The target, a ricin-type beta-trefoil lectin domain protein from Streptomyces luteireticuli: MKLSMAAKTAATIGVTVLAATGLSATSASAATASVTIVKMGAYKCIDVPGSNAYRGAPVTFHDCNKTDAQKWQLDNSTGELKNADGTMCIDAPGNNFQNGAHLQMWDCNGGKNQKWAWSSGQIVSQQKAANGKNMCWDALDGRTDNGTPVGLWECGPAPVAFSNQDFGMSLR

The starting design, an 81-residue minibinder: MVNEEILEKIKANPGLKKLAERLGYDPDKIDDPEQLRYLRLDLGRAVGIPEEVAEDPEEFLRFVEEHPDELQEKAEEYLNQ

In silico complex, binder last:
Amino acid sequence: MKLSMAAKTAATIGVTVLAATGLSATSASAATASVTIVKMGAYKCIDVPGSNAYRGAPVTFHDCNKTDAQKWQLDNSTGELKNADGTMCIDAPGNNFQNGAHLQMWDCNGGKNQKWAWSSGQIVSQQKAANGKNMCWDALDGRTDNGTPVGLWECGPAPVAFSNQDFGMSLR
Amino acid sequence: MVNEEILEKIKANPGLKKLAERLGYDPDKIDDPEQLRYLRLDLGRAVGIPEEVAEDPEEFLRFVEEHPDELQEKAEEYLNQ
Repeated sequence: MKLSMAAKTAATIGVTVLAATGLSATSASAATASVTIVKMGAYKCIDVPGSNAYRGAPVTFHDCNKTDAQKWQLDNSTGELKNADGTMCIDAPGNNFQNGAHLQMWDCNGGKNQKWAWSSGQIVSQQKAANGKNMCWDALDGRTDNGTPVGLWECGPAPVAFSNQDFGMSLR
Repeated sequence: MVNEEILEKIKANPGLKKLAERLGYDPDKIDDPEQLRYLRLDLGRAVGIPEEVAEDPEEFLRFVEEHPDELQEKAEEYLNQ
């Protein structure tokens, strides 16, 4: 099955806690999908430098290059995003969960700050800010130069075309 | 094939070519269907091609062939912002 159409249903993947459209809404319907994630309007990919995922490793923008550093394992049932070999999760630091925080790799621990939802081109944390607002992946200050960390910022309004929070997903 | 035709049409439309370059693509060096898909999506968002059209290479090609002057105008409008 080619899952480029699942990228079209990224809104379905990005909709938190959707009943699976497959056979049933059980964990058996929660197939992990291998994806790349692109900053729209800049054609930069989400990358773990050197494919070297360790506790606290940066998650950055980088020229798209088709390496394992830019492949992510999306769990459709939980919203977790793991590096290519499944050893670490994309994490928003729980003790710095605010505007301007940098995403990082961390031990997968099931926290909402490691769970994401795809909504109208935005990647939304399942954890809300202390003020109750949604937090999104963000190209801080509009920057996507190679090695720039992916940030966290209060979600702007949809539609988000070409905003700092506009991301695309492609199955690999 | 359709991807080569798409690139030919983009390069032949001065507005779309300049827009692709502004958006970080080099239309002369695209040989990856996935990169071309992102180019179609980025161009569509800039110039008002519906997402379902931009996702389908054959529909995108048809749209660009049918609307060359409008797309050039919209691309130039975007570039002048």

The site on the target combined strand residues Val38, Tyr43, Asp166, Gly168 and Met169 with loop residues Met40 to Ala42, Lys66, Pro159 to Phe162, Ser170 and Leu171. All structures and binding changes described here were computed, and none was observed experimentally. The starting design could not be placed on the target with confidence.

The first trial, Tyr38Phe in the binder's helix 3, was predicted to strengthen binding. The binder now took up a defined position, with the ring against the target's Val38, Met40, Tyr43 and Gly168 to Ser170. This patch is largely nonpolar, so dropping the hydroxyl probably avoided the cost of burying a polar group. The variant became the parent sequence, the base for further swaps.

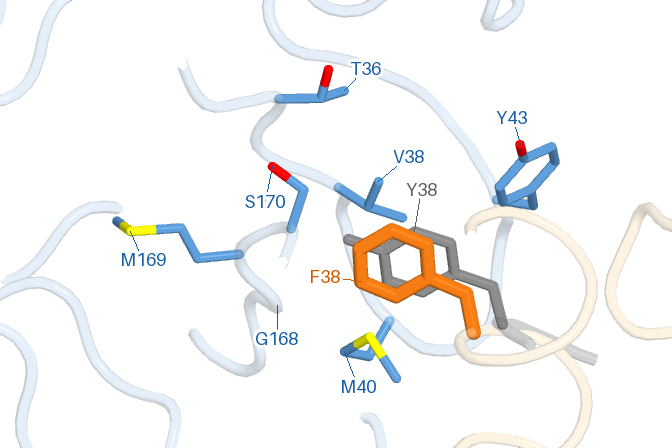
Tyr38Phe near target Val38, Met40, Tyr43 and Met169, with the old side chain gray, the new one orange and target residues blue. Only one of the repeated predictions is pictured each time, with dashes for its possible hydrogen bonds; the text goes by what most predictions agree on, which may be fewer bonds.

Leu23Ala/Pro33Ala was favored by the calculation and carried forward. In helix 2, Leu23 had rested on target Gly41. Alanine kept that contact, reached Phe162 and formed backbone-to-backbone hydrogen bonds with Ala42 and Tyr43, although the binder's Arg45 lost touch with Phe162. A small side chain plausibly let the main chains approach. Position 33 made no lasting contact either way, but an indirect contribution could not be excluded.

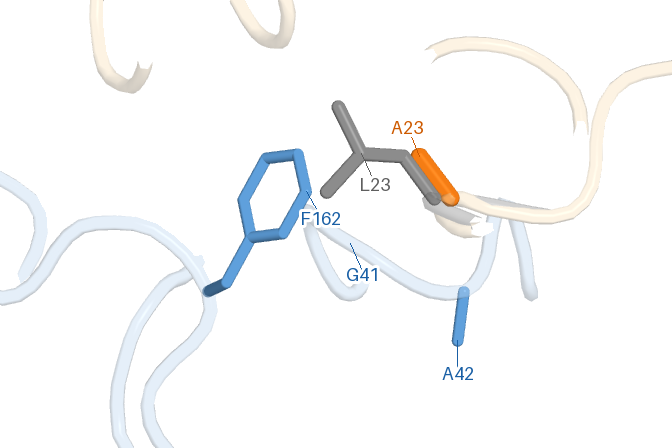
Leu23Ala beside target Gly41, Ala42 and Phe162, with the old binder laid onto the new pose.

Leu41Val/Arg62Tyr was predicted to bind more weakly and was dropped. Valine sat more fully against target Met40, which leucine had only grazed, and position 62 in helix 5 stayed clear of the target. The contacts did not explain the loss, though valine is a poorer helix former than leucine.

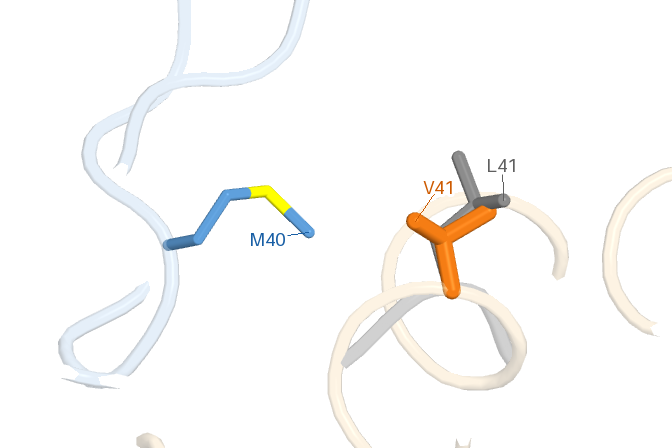
Leu41Val next to target Met40.

The calculation strongly disfavored Ala23Val/Leu41Asp, which left no reliable binding mode. A branched valine may have crowded the close backbone approach to target Gly41, Ala42 and Tyr43, while aspartate would have brought a charge to the edge of nonpolar Met40. Either could have been responsible.

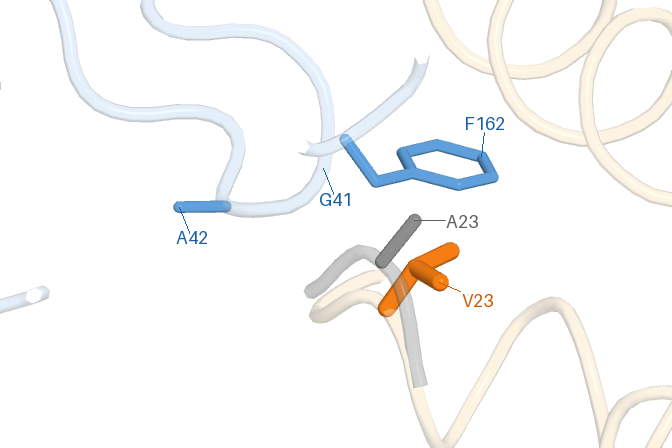
Ala23Val with target Gly41, Ala42 and Phe162.

Tyr25His/Phe38Leu was predicted to weaken binding greatly, and the model again could not settle on a placement. In the parent sequence, both the loop residue Tyr25 and Phe38 had leaned on target Tyr43. Histidine is smaller and more polar than tyrosine, and leucine lacks a flat ring, so the pair probably undermined the aromatic packing from both sides.

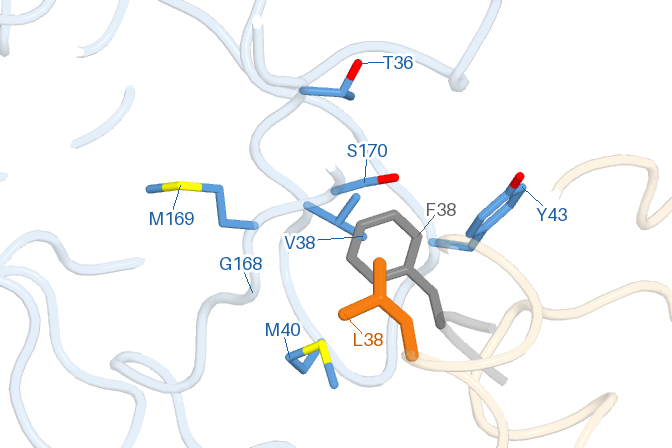
Phe38Leu among target Val38, Met40, Tyr43 and Met169.

With Arg45Lys/Glu59Gln, the binder was predicted to bind more tightly, and this became the parent sequence. Lysine preserved arginine's salt bridge to target Asp166 and its contact with Ala161, and added Val160. Elsewhere, the binder's Glu34 came against Ser170. The slimmer cation may have fitted this loop better, although the swap at 59, away from the interface in helix 5, was not tested separately.

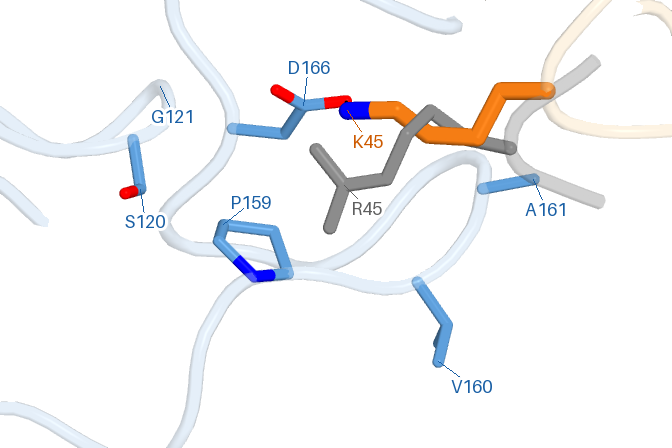
Arg45Lys near target Val160, Ala161 and Asp166.

Tyr25Asn/Glu34Pro was heavily disfavored by the calculation. Asparagine only brushed target Tyr43, and proline gave up the contact with Ser170. The damage spread, as the binder's Ala23 lost its hydrogen bond to Ala42 and its Arg37 left Leu171. Removing the ring and constraining the backbone early in helix 3 may both have loosened the fit.

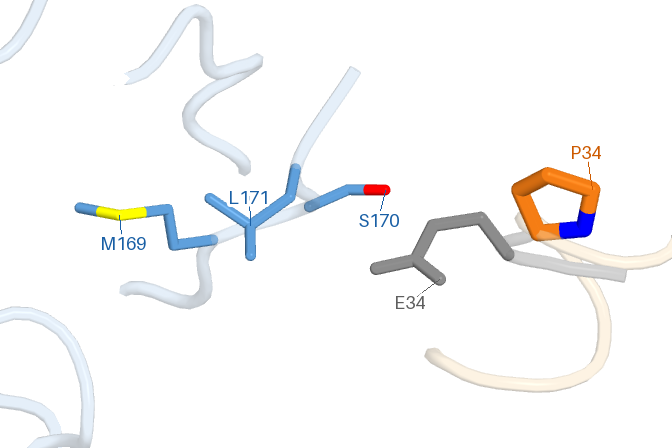
Glu34Pro alongside target Met169, Ser170 and Leu171.

For Tyr25Trp/Glu34Lys, predicted binding was much weaker, with no trustworthy model of the complex. Tryptophan kept an aromatic side chain at 25 but may have been too bulky beside target Tyr43, and lysine reversed the charge next to Ser170. Their effects could not be separated.

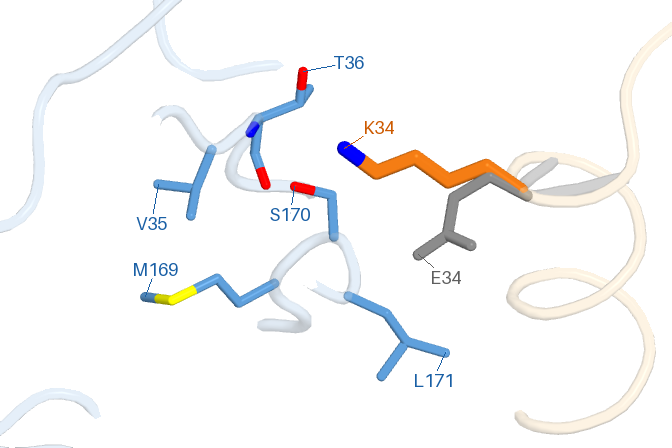
Glu34Lys near target Met169, Ser170 and Leu171, with the variant laid onto the earlier design's pose.

Asp42Ser/Glu70Lys was also predicted to bind far more weakly, its position on the target uncertain. The binder's Asp42 had lain near the like charge of target Asp166, but it had also touched Met40 and Phe162 and hydrogen-bonded to the backbone of Gly41. Those interactions may have outweighed the repulsion, though the charge reversal at 70, in helix 6 and off the interface, could also have mattered.

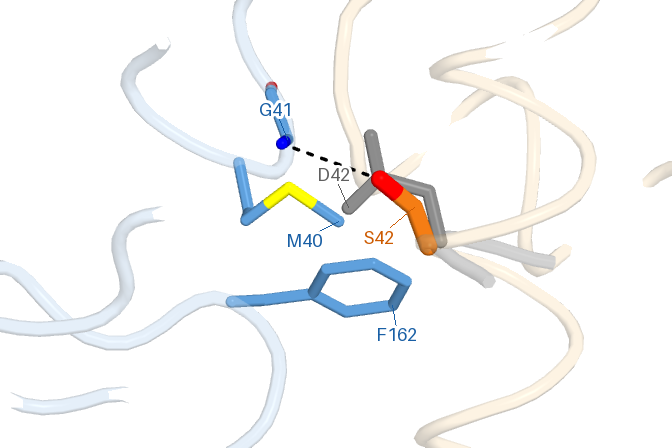
Asp42Ser with target Met40, Gly41 and Phe162.

Arg37Gln, made alone, was predicted to weaken binding sharply. From helix 3, arginine had hydrogen-bonded to the backbone of target Met169 and lain along Leu171. Glutamine lost the bond and scarcely reached the leucine. The position seemed to need arginine's length together with its hydrogen-bond donors at the tip.

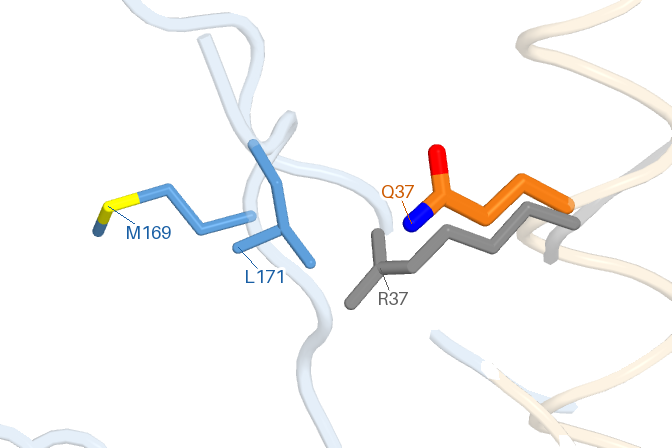
Arg37Gln beside target Met169 and Leu171.

The calculation strongly favored Arg22Lys/Tyr78Gln, and both swaps entered the parent sequence. In helix 2, Arg22 had only skimmed target Gly41, whereas lysine lay against Phe162. In helix 6, glutamine kept tyrosine's contact with Phe162 but released Ala161, and the binder's Asp42 also left Phe162. Slimmer, flexible side chains may have fitted around that ring more comfortably, but neither swap could be credited alone.

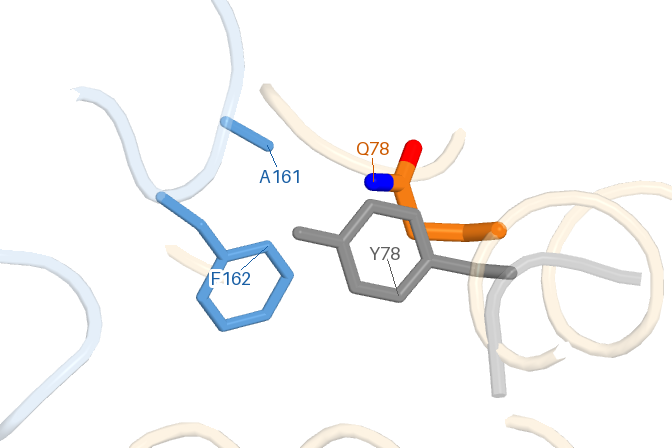
Tyr78Gln next to target Ala161 and Phe162.

Arg37Leu/Leu41Ser was predicted to bind much more weakly. Leucine at 37 held neither target Met169 nor Leu171, while serine at 41 remained marginal to Met40. The binder shifted, losing the hydrogen bond from Ala23 to Tyr43 and the contacts of Lys45 with Val160 and Gln78 with Phe162. Given the glutamine result, losing the arginine was the likelier cause.

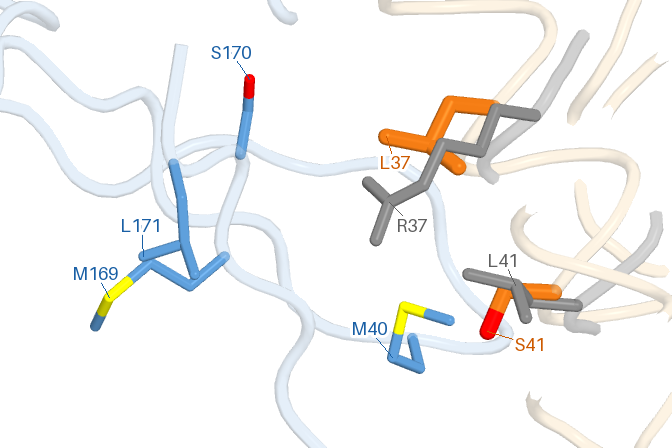
Arg37Leu/Leu41Ser near target Met40, Met169 and Leu171.

A large weakening of binding was predicted for Glu34Lys/Gln78Leu. In the parent sequence, Glu34 now both touched target Ser170 and hydrogen-bonded to the backbone of Leu171. Lysine lay against Arg172 instead, and the binder's Arg37 lost its hold on Met169 and Leu171. Leucine at 78 still met Phe162, so the disruption appeared to center on 34, where lysine could not replace a hydrogen-bond acceptor.

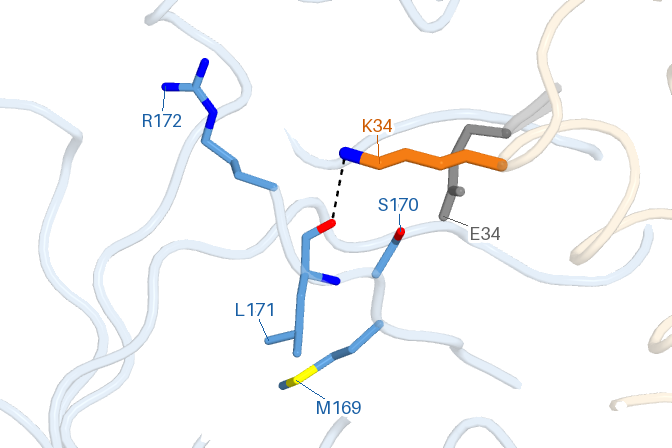
Glu34Lys with target Ser170, Leu171 and Arg172.

Arg37His/Asp42Glu was strongly disfavored in the calculation. Histidine made only glancing contact with target Ser170, abandoning Met169 and Leu171. Glutamate at 42 retained the Met40 contact and the Gly41 hydrogen bond and no longer sat close to Asp166. Any relief of that repulsion was apparently too small to offset the missing arginine.

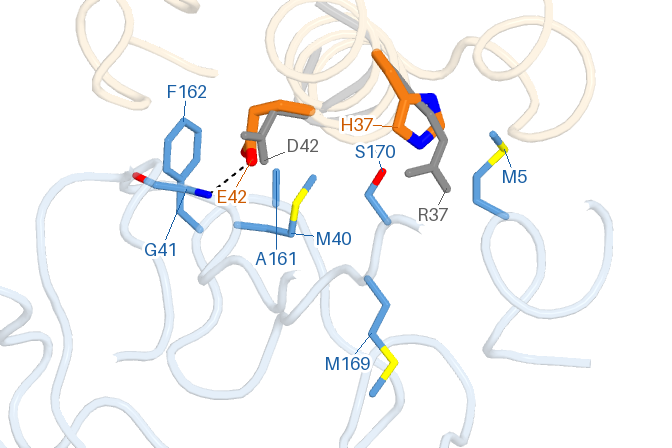
Arg37His/Asp42Glu near target Met40, Gly41, Met169 and Ser170.

Asp32Gln/Gln78Trp was predicted to weaken binding considerably. Neutral glutamine in the binder's loop gave up the salt bridge from Asp32 to target Lys66. Tryptophan touched both Ala161 and Phe162, as the original tyrosine had. The lost charge pair, the return of a bulky ring, or both may have been to blame.

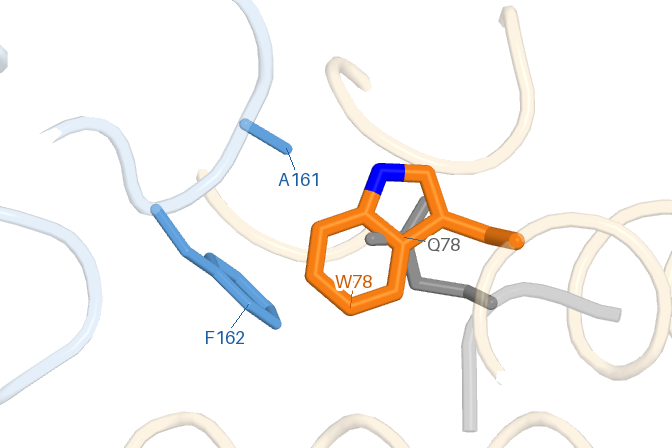
Gln78Trp beside target Ala161 and Phe162.

Ala23Leu/Arg37Ala was predicted to bind far more weakly than the parent sequence. Leucine still touched target Gly41 and Phe162, but the backbone hydrogen bonds to Ala42 and Tyr43 disappeared, and alanine at 37 made no lasting contact. The binder moved, its Glu34 gaining a hydrogen bond to Ser170 and its Gln78 leaving Phe162. Both swaps removed bonds to the target's main chain, which probably explained the result.

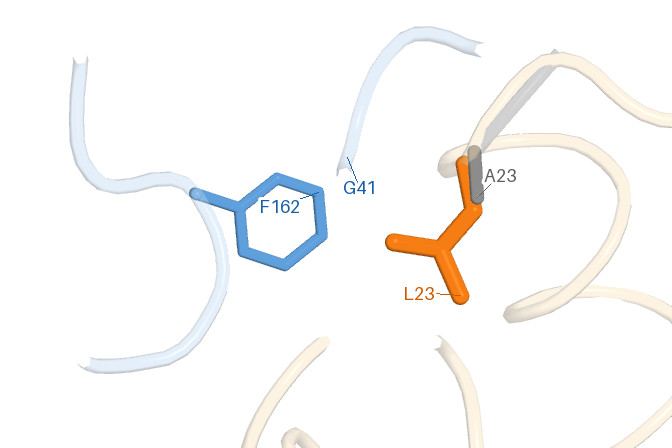
Ala23Leu with target Gly41 and Phe162, the old binder laid onto the new pose.

The best design overall therefore came from the eleventh trial and carried Arg22Lys/Leu23Ala/Pro33Ala/Tyr38Phe/Arg45Lys/Glu59Gln/Tyr78Gln. It was predicted to bind much more tightly than the start, with a confidently modelled interface.

Its sequence: MVNEEILEKIKANPGLKKLAEKAGYDPDKIDDAEQLRFLRLDLGKAVGIPEEVAEDPEQFLRFVEEHPDELQEKAEEQLNQ

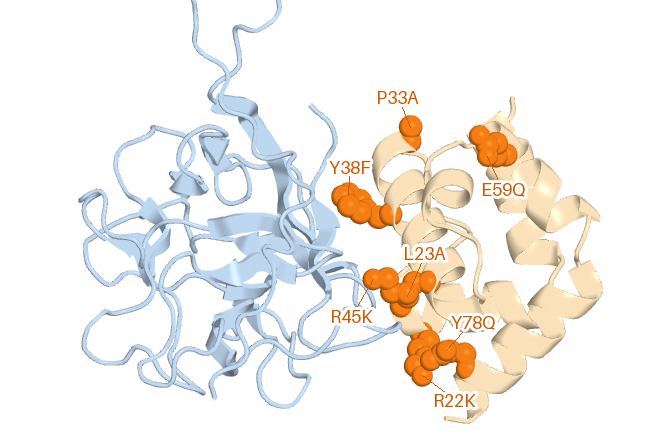
The final complex, with the target pale blue, the binder pale orange and side chains that differ from the start as orange spheres.

For this target, the predictions favored a nonpolar aromatic core bordered by hydrogen bonds to the target's main chain. The binder's Phe38 covered target Val38, Met40, Tyr43, Gly168 and Met169, with Tyr25 and Gln35 also against Tyr43. Arginine at 37 reached the backbone of Met169, and it and Phe38 were the choices supported by single swaps. A small alanine at 23 accompanied backbone pairing with Ala42 and Tyr43, while the binder's Glu34 and Asp42 bonded to the backbones of Leu171 and Gly41. The binder's Asp32 and Lys45 supplied opposite charges for target Lys66 and Asp166, and its Leu19, Lys22, Ala23 and Gln78 surrounded Phe162.

The predictions argued most clearly against shortening Arg37 or restoring the hydroxyl at 38. On the less certain evidence of paired swaps, they also disfavored bulk at 23 or 78, leucine at 38 or 78, replacing Tyr25 or Leu41, and removing the acidic side chains at 32, 34 and 42.